# Fitting a helical minibinder to SigD

The surface this binder covers on SigD, an ECF RNA polymerase sigma factor from the PVC group of bacteria, is mostly helical. One stretch is rich in leucine and phenylalanine. Another centers on a tyrosine and its hydrophobic neighbors, with charged side chains around them. The 63-residue minibinder meets both using two helices and a short tail.

Target sequence: MQDAVQIEALLRRFYANQGKLRGYVFSATRDYHATEDILQEVAIVVAKKASTYDTGRPALPWFMGIARNQIQRFYRSKGREAGHVSFELLEDFLPLFSSFDNEQISDRQVALKGCVEKLPAKQRRIMQLRYVEELDCSQISKTIGNSIQGIYALLKRMKTGLRKCVEFQLQQSEAQ

Starting binder: MSERERERERERNREEEAELFKQLRKLKKRAREAEEEGNEEEASLAKRLIGLAIYKLIYLVPN

All structures and binding outcomes here are computed predictions, not experimental measurements. Each round applies one or more mutations to the incumbent, the best design so far. Mutations are always in the binder, and any residue numbered above 63 belongs to the target.

## Along the two helices

Round 1 tries Q23V/R25K/R48F, and my prediction is that it strengthens binding. Binder R48 contacts target R30 and hydrogen-bonds to the backbone of target A28, whereas F48 settles among target F26, S27, I105 and Q109. Binder V23 adds a contact with F93, while K25 gives up a salt bridge to E134. Extra hydrophobic burial plausibly outweighs the lost polar bonds, though the three mutations share the credit. All are carried forward.

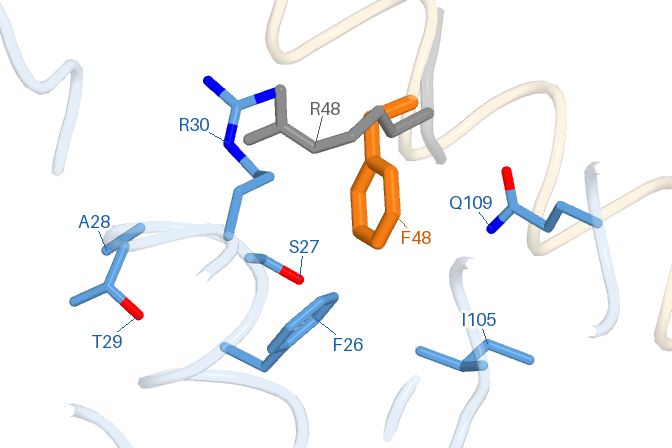
R48F near target F26, S27, I105 and Q109, with the old side chain gray, the new one orange and target residues blue. Dashes in these pictures mark polar contacts in a single prediction; a bond that most other predictions lack is treated as absent in the text.

In round 2, the G51L/A53V/V61L variant is predicted to bind the target far worse. The larger side chains reach target K113, L96 and K159, respectively, but binder K56 and I58 lose hydrogen bonds to L96 and R163. The added bulk may shift the second helix out of position.

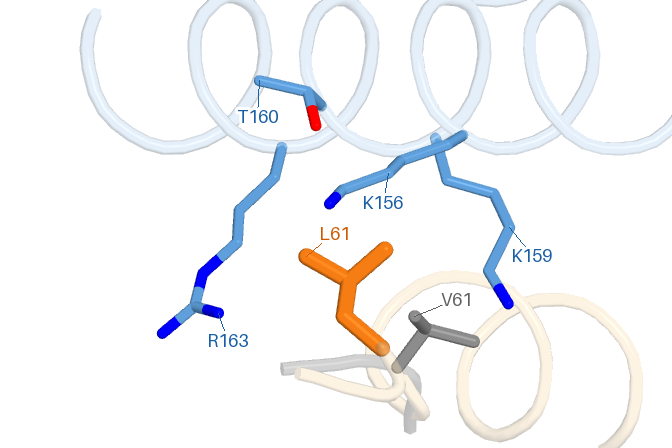
V61L beside target K156, K159 and R163.

Were the binder to take on F21I/E42D/G51A in round 3, the expected result would be a large loss of binding. Binder F21 lies against target R130, Y131 and E134, while isoleucine only grazes R130. D42 keeps the hydrogen bond to S86, and A51 adds little. The missing ring is a reasonable suspect, but it is not tested alone here.

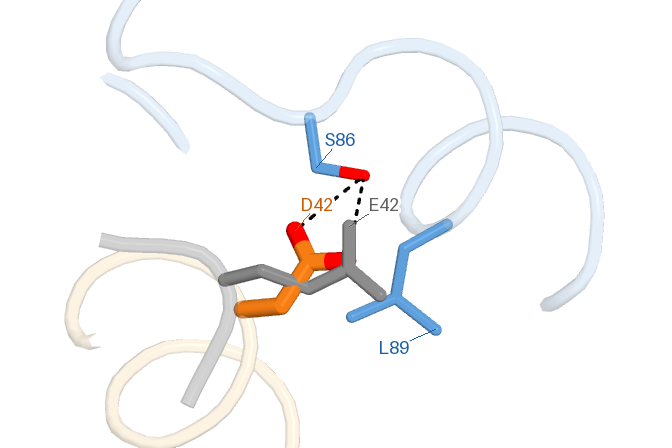
E42D beside target S86 and L89.

Round 4 brings S44Y/A46M/I54F, which I expect to weaken binding. Three marginal contacts fill out: binder Y44 meets target R30, M46 meets L89 and F93, and F54 reaches L112, V116, M127 and Y131. Meanwhile, binder L24 and K28 lose their packing against E134, and E42 loses its bond to S86. Filling space in one place seems to cost fit in another.

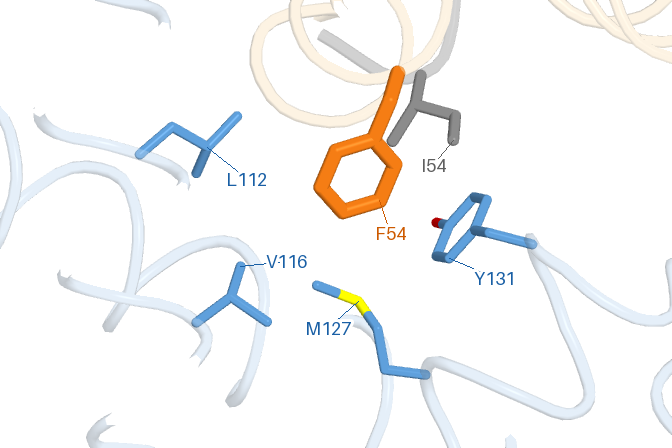
I54F with target L112, V116, M127 and Y131.

The E17R/F48Y/L57A variant of round 5 binds worse in the model. Reversing the charge at position 17 replaces a salt bridge to target R130 with a likely repulsion near K159. Binder Y48 keeps target F26 and S27 but loses I105 and Q109, perhaps because its hydroxyl fits poorly there. A57 retains the leucine's contacts.

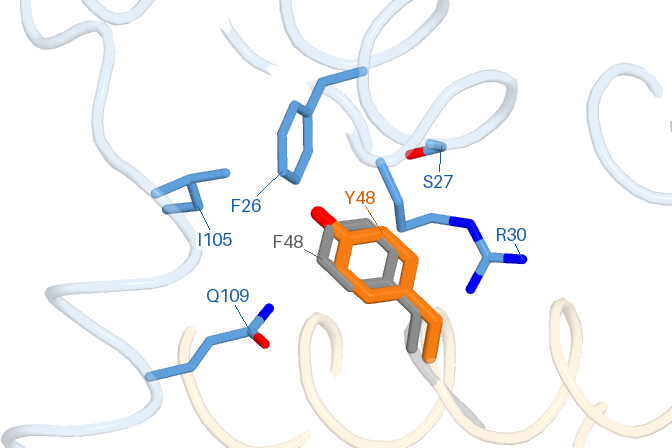
F48Y among target F26, S27, I105 and Q109.

## Nonpolar positions facing the target

With I58Q in round 6, the predicted result is a large loss of binding. Binder I58 nestles among target L112, M127, Y131 and L162, and its backbone hydrogen-bonds to R163. Glutamine keeps only L112. This hydrophobic cluster probably offers a polar amide little in return for the water it must shed.

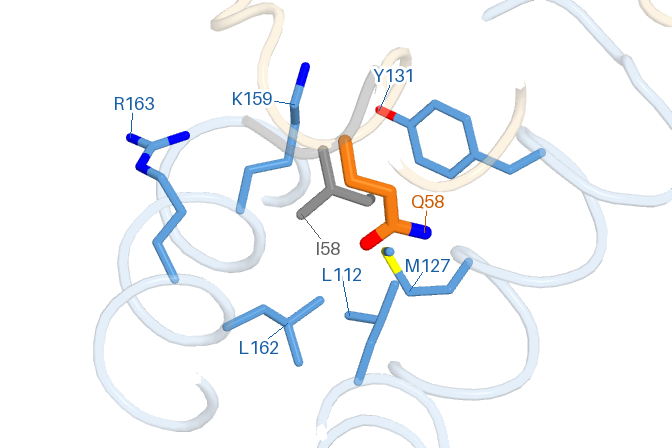
I58Q among target L112, M127, Y131 and L162.

Round 7 tests G51L alone, and my prediction is that it weakens binding sharply. Both glycine and leucine merely brush target Q109, so the contacts do not explain the drop. There may be little room for a side chain here, which would fit rounds 2 and 3 as well.

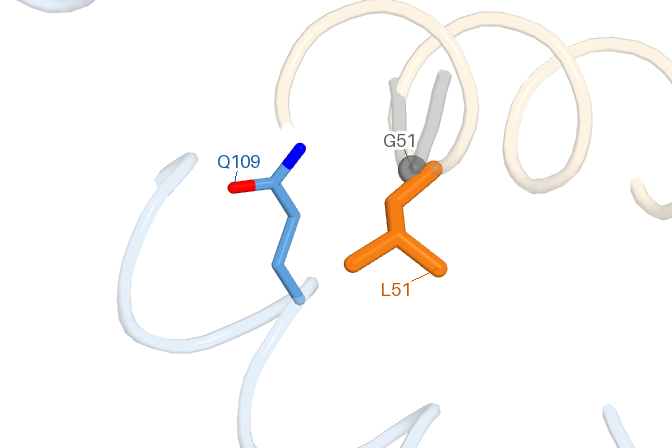
G51L beside target Q109.

The L24W variant in round 8 is computed to bind far worse. Binder L24 rests against target E134, but with tryptophan the model cannot place the binder reliably, so there are no new contacts to interpret. The large ring may simply not fit.

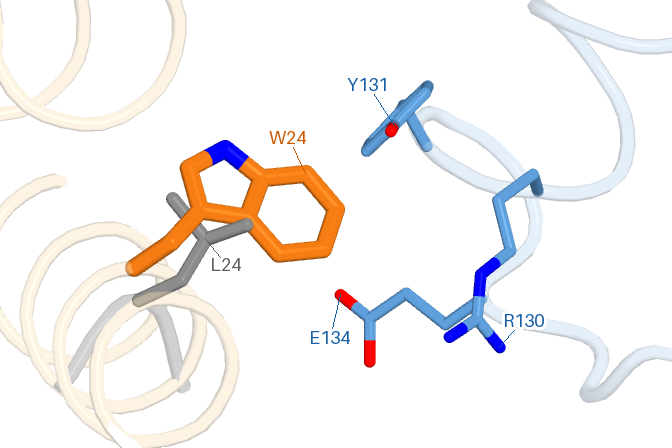
L24W near target R130, Y131 and E134.

Were the binder to adopt A46S in round 9, predicted binding would stay about the same. Alanine and serine both make only glancing contact with target L89, so a small hydroxyl apparently costs and gains little. The incumbent keeps A46.

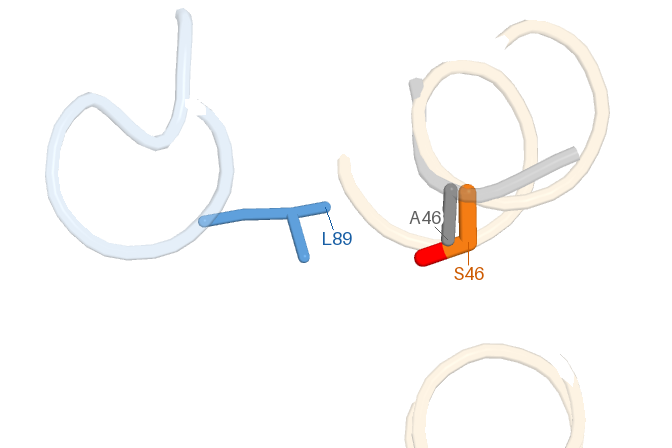
A46S beside target L89.

## The middle of the second helix and its neighbors

For round 10, I expect F48N to weaken binding. Asparagine makes a backbone hydrogen bond to Q109 but gives up the ring's packing against target F26, S27, I105 and Q109. Binder V23, K26 and L27 also lose F93, suggesting that F48 helps hold both helices in place.

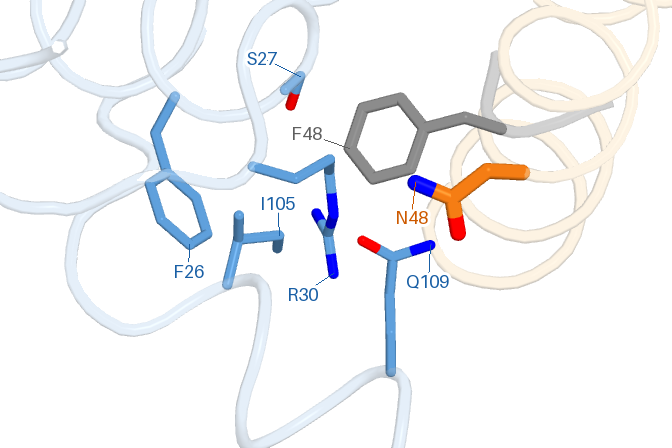
F48N among target F26, S27, I105 and Q109.

Round 11's K25R/K26R/L52Q variant is predicted to bind worse. Binder R25 restores the salt bridge to E134, and R26 stays against F93. Q52 keeps I105 and hydrogen-bonds to Q109, but loses the leucine's contacts with L96, F97 and F100. The new polar bonds probably cannot repay that loss of hydrophobic contact.

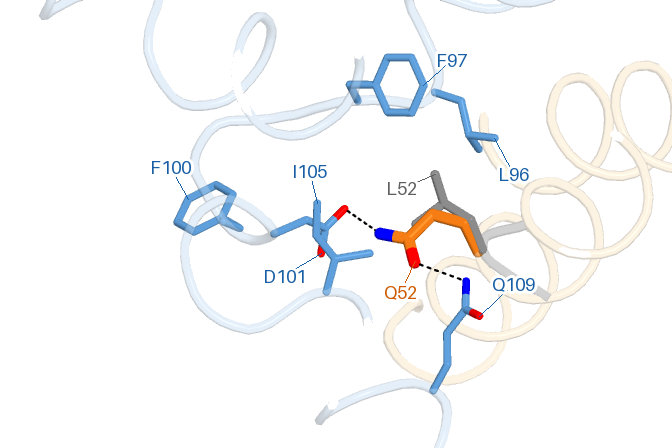
L52Q with target L96, F97, F100, I105 and Q109.

Were the binder to take on E42A/I54R in round 12, the modelled result would be an improvement in binding. Where I54 hardly reaches target Y131, arginine hydrogen-bonds to its backbone and leans on V132. A42 surrenders a hydrogen bond to S86 and most of its contact with S86 and L89. Arginine's long stem and polar tip offer a plausible explanation, but neither mutation is isolated. Both join the incumbent.

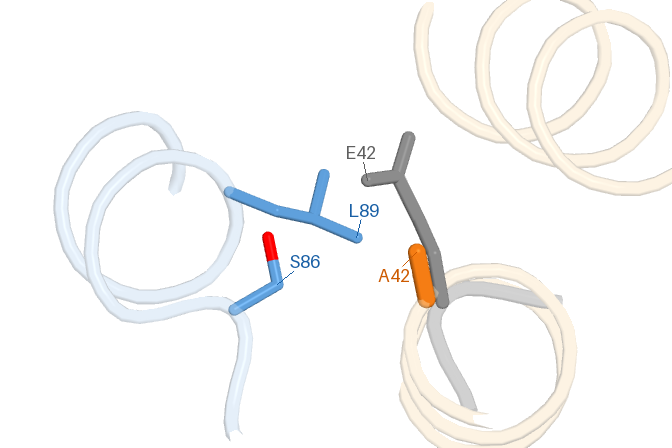
E42A beside target S86 and L89.

## The surfaces around target L96 and R130

My prediction for round 13 is that E19Y leaves binding essentially unchanged. Binder E19 has no consistent partner, while tyrosine finds target P95. That contact may be too peripheral to matter, and the mutation is not kept.

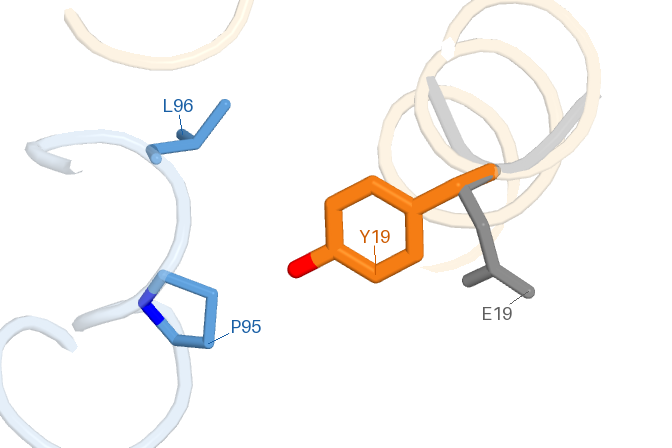
E19Y near target P95 and L96.

In round 14, the F48E/L49V variant is expected to bind worse. Binder E48 forms a salt bridge with target K20 in place of the ring's contacts with target F26, S27 and R30. The shorter V49 keeps F93 but loses L96 and F97. Both mutations remove hydrophobic contact, and one salt bridge seems too little compensation.

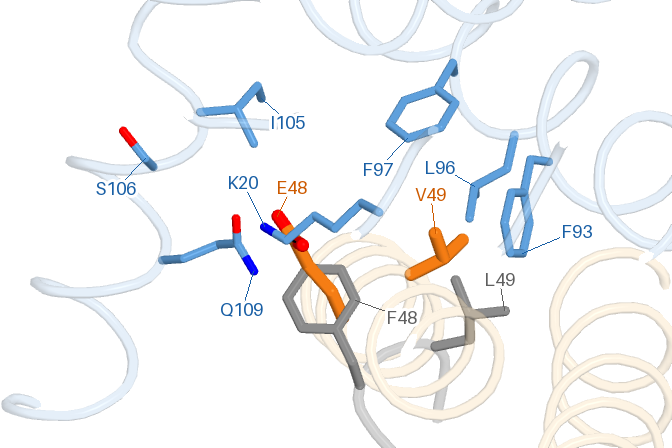
F48E and L49V with target K20, F93, L96 and F97.

Giving the binder E17D/F21Y/L60V in round 15 brings a large predicted loss of binding. D17 keeps the salt bridge to target R130, Y21 preserves the ring's contacts while adding hydrogen bonds to R130, and V60 meets F100. These contacts look favorable and do not explain the result.

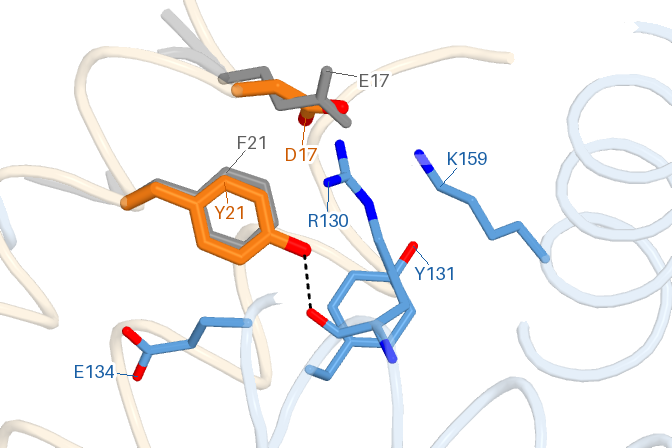
E17D and F21Y with target R130, Y131, E134 and K159.

Round 16 tries F21D, which I expect to weaken binding greatly. Aspartate gains a salt bridge to target R130 but loses the ring's broad contact with R130, Y131 and E134. Charged residues have nonpolar stems, and covering these along with the tyrosine appears to matter more here than pairing a charge.

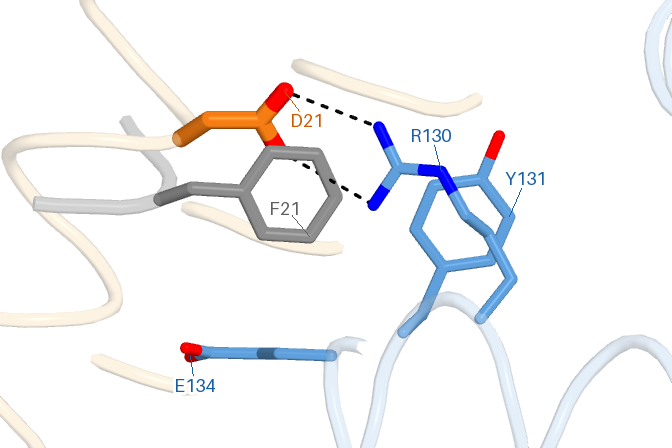
F21D beside target R130, Y131 and E134.

## The tail and the helix leading into it

The V61I variant of round 17 is predicted to bind the target better. Binder V61 has no stable contact, whereas I61 hydrogen-bonds through its backbone to target K159 and R163. The extra carbon presumably acts indirectly, by changing how the tail sits. Binder F48 and K56 gain contacts too, and V61I is carried forward.

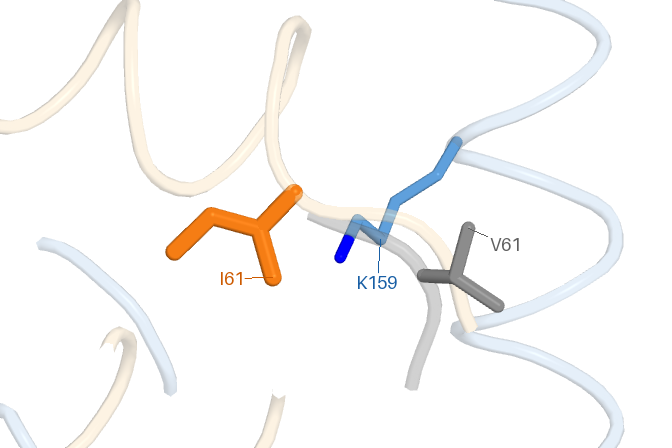
V61I near target K159, with the old binder laid onto the new pose.

Were the binder to adopt A42V/R54Q in round 18, the expected result would be a large loss of binding. V42, like alanine, only skims target S86 and L89. Q54 keeps the hydrogen bond to the Y131 backbone but loses V132. Arginine's reach or charge may matter beyond that bond, although the valine could share the blame.

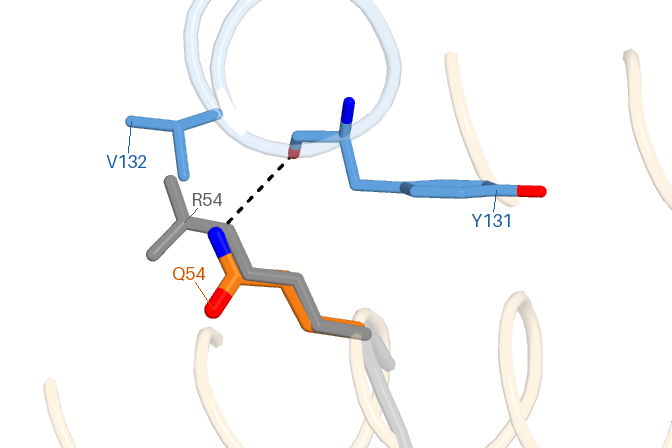
R54Q beside target Y131 and V132.

In round 19, my prediction is that L60A weakens binding. Binder L60 rests on target F100, while alanine finds no lasting partner. Binder F48 and N63 also lose hydrogen bonds to Q109 and K159, so the leucine may help steady the helix and tail.

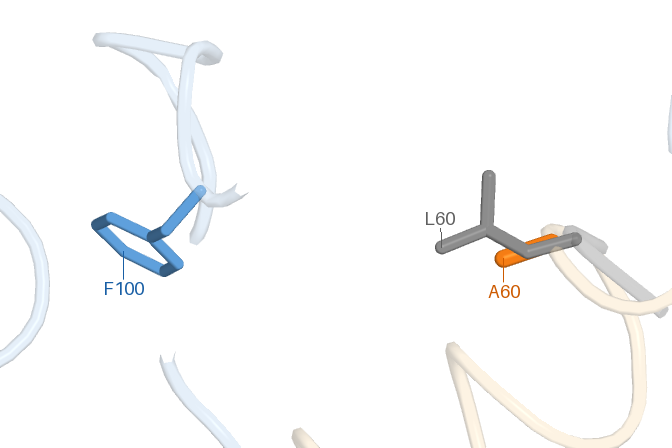
L60A beside target F100.

## The whole interface

The best design is the incumbent from round 17, carrying Q23V/R25K/E42A/R48F/I54R/V61I. It is predicted to bind far better than the starting design, and its interface is modelled with confidence.

Final binder: MSERERERERERNREEEAELFKVLKKLKKRAREAEEEGNEEAASLAKFLIGLARYKLIYLIPN

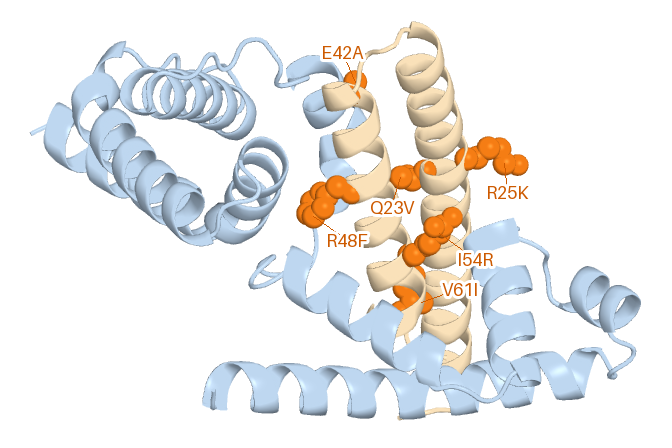
The final complex, with the target pale blue, the binder pale orange and side chains that differ from the start as orange spheres.

The predictions favor three hydrophobic anchors on the binder, each supported by a single mutation. F21 covers target R130, Y131 and E134. F48 sits against target F26, S27, I105 and Q109. I58 occupies the cluster of L112, M127, Y131 and L162. Polar replacements fare worse at all three, and even tyrosine at 21 or 48 appears only in losing combinations.

Around these anchors, the models favor leucine at binder position 60 against target F100 and, on less direct evidence, at 49 and 52 against L96 and F97. Isoleucine is preferred to valine at 61, where the tail's backbone meets K159 and R163. Arginine at 54, reaching Y131 and V132, is favored together with alanine at 42. Binder E17 and K28 supply salt bridges to R130 and E134, while positions 19 and 46 tolerate the single mutations tried.

The predictions argue against enlarging binder G51, putting tryptophan in place of L24, or trading a well-seated hydrophobic side chain for a hydrogen bond or salt bridge. Added bulk often makes new contacts without improving predicted binding, so the favored binder keeps its anchors in place and adds polar contacts around them.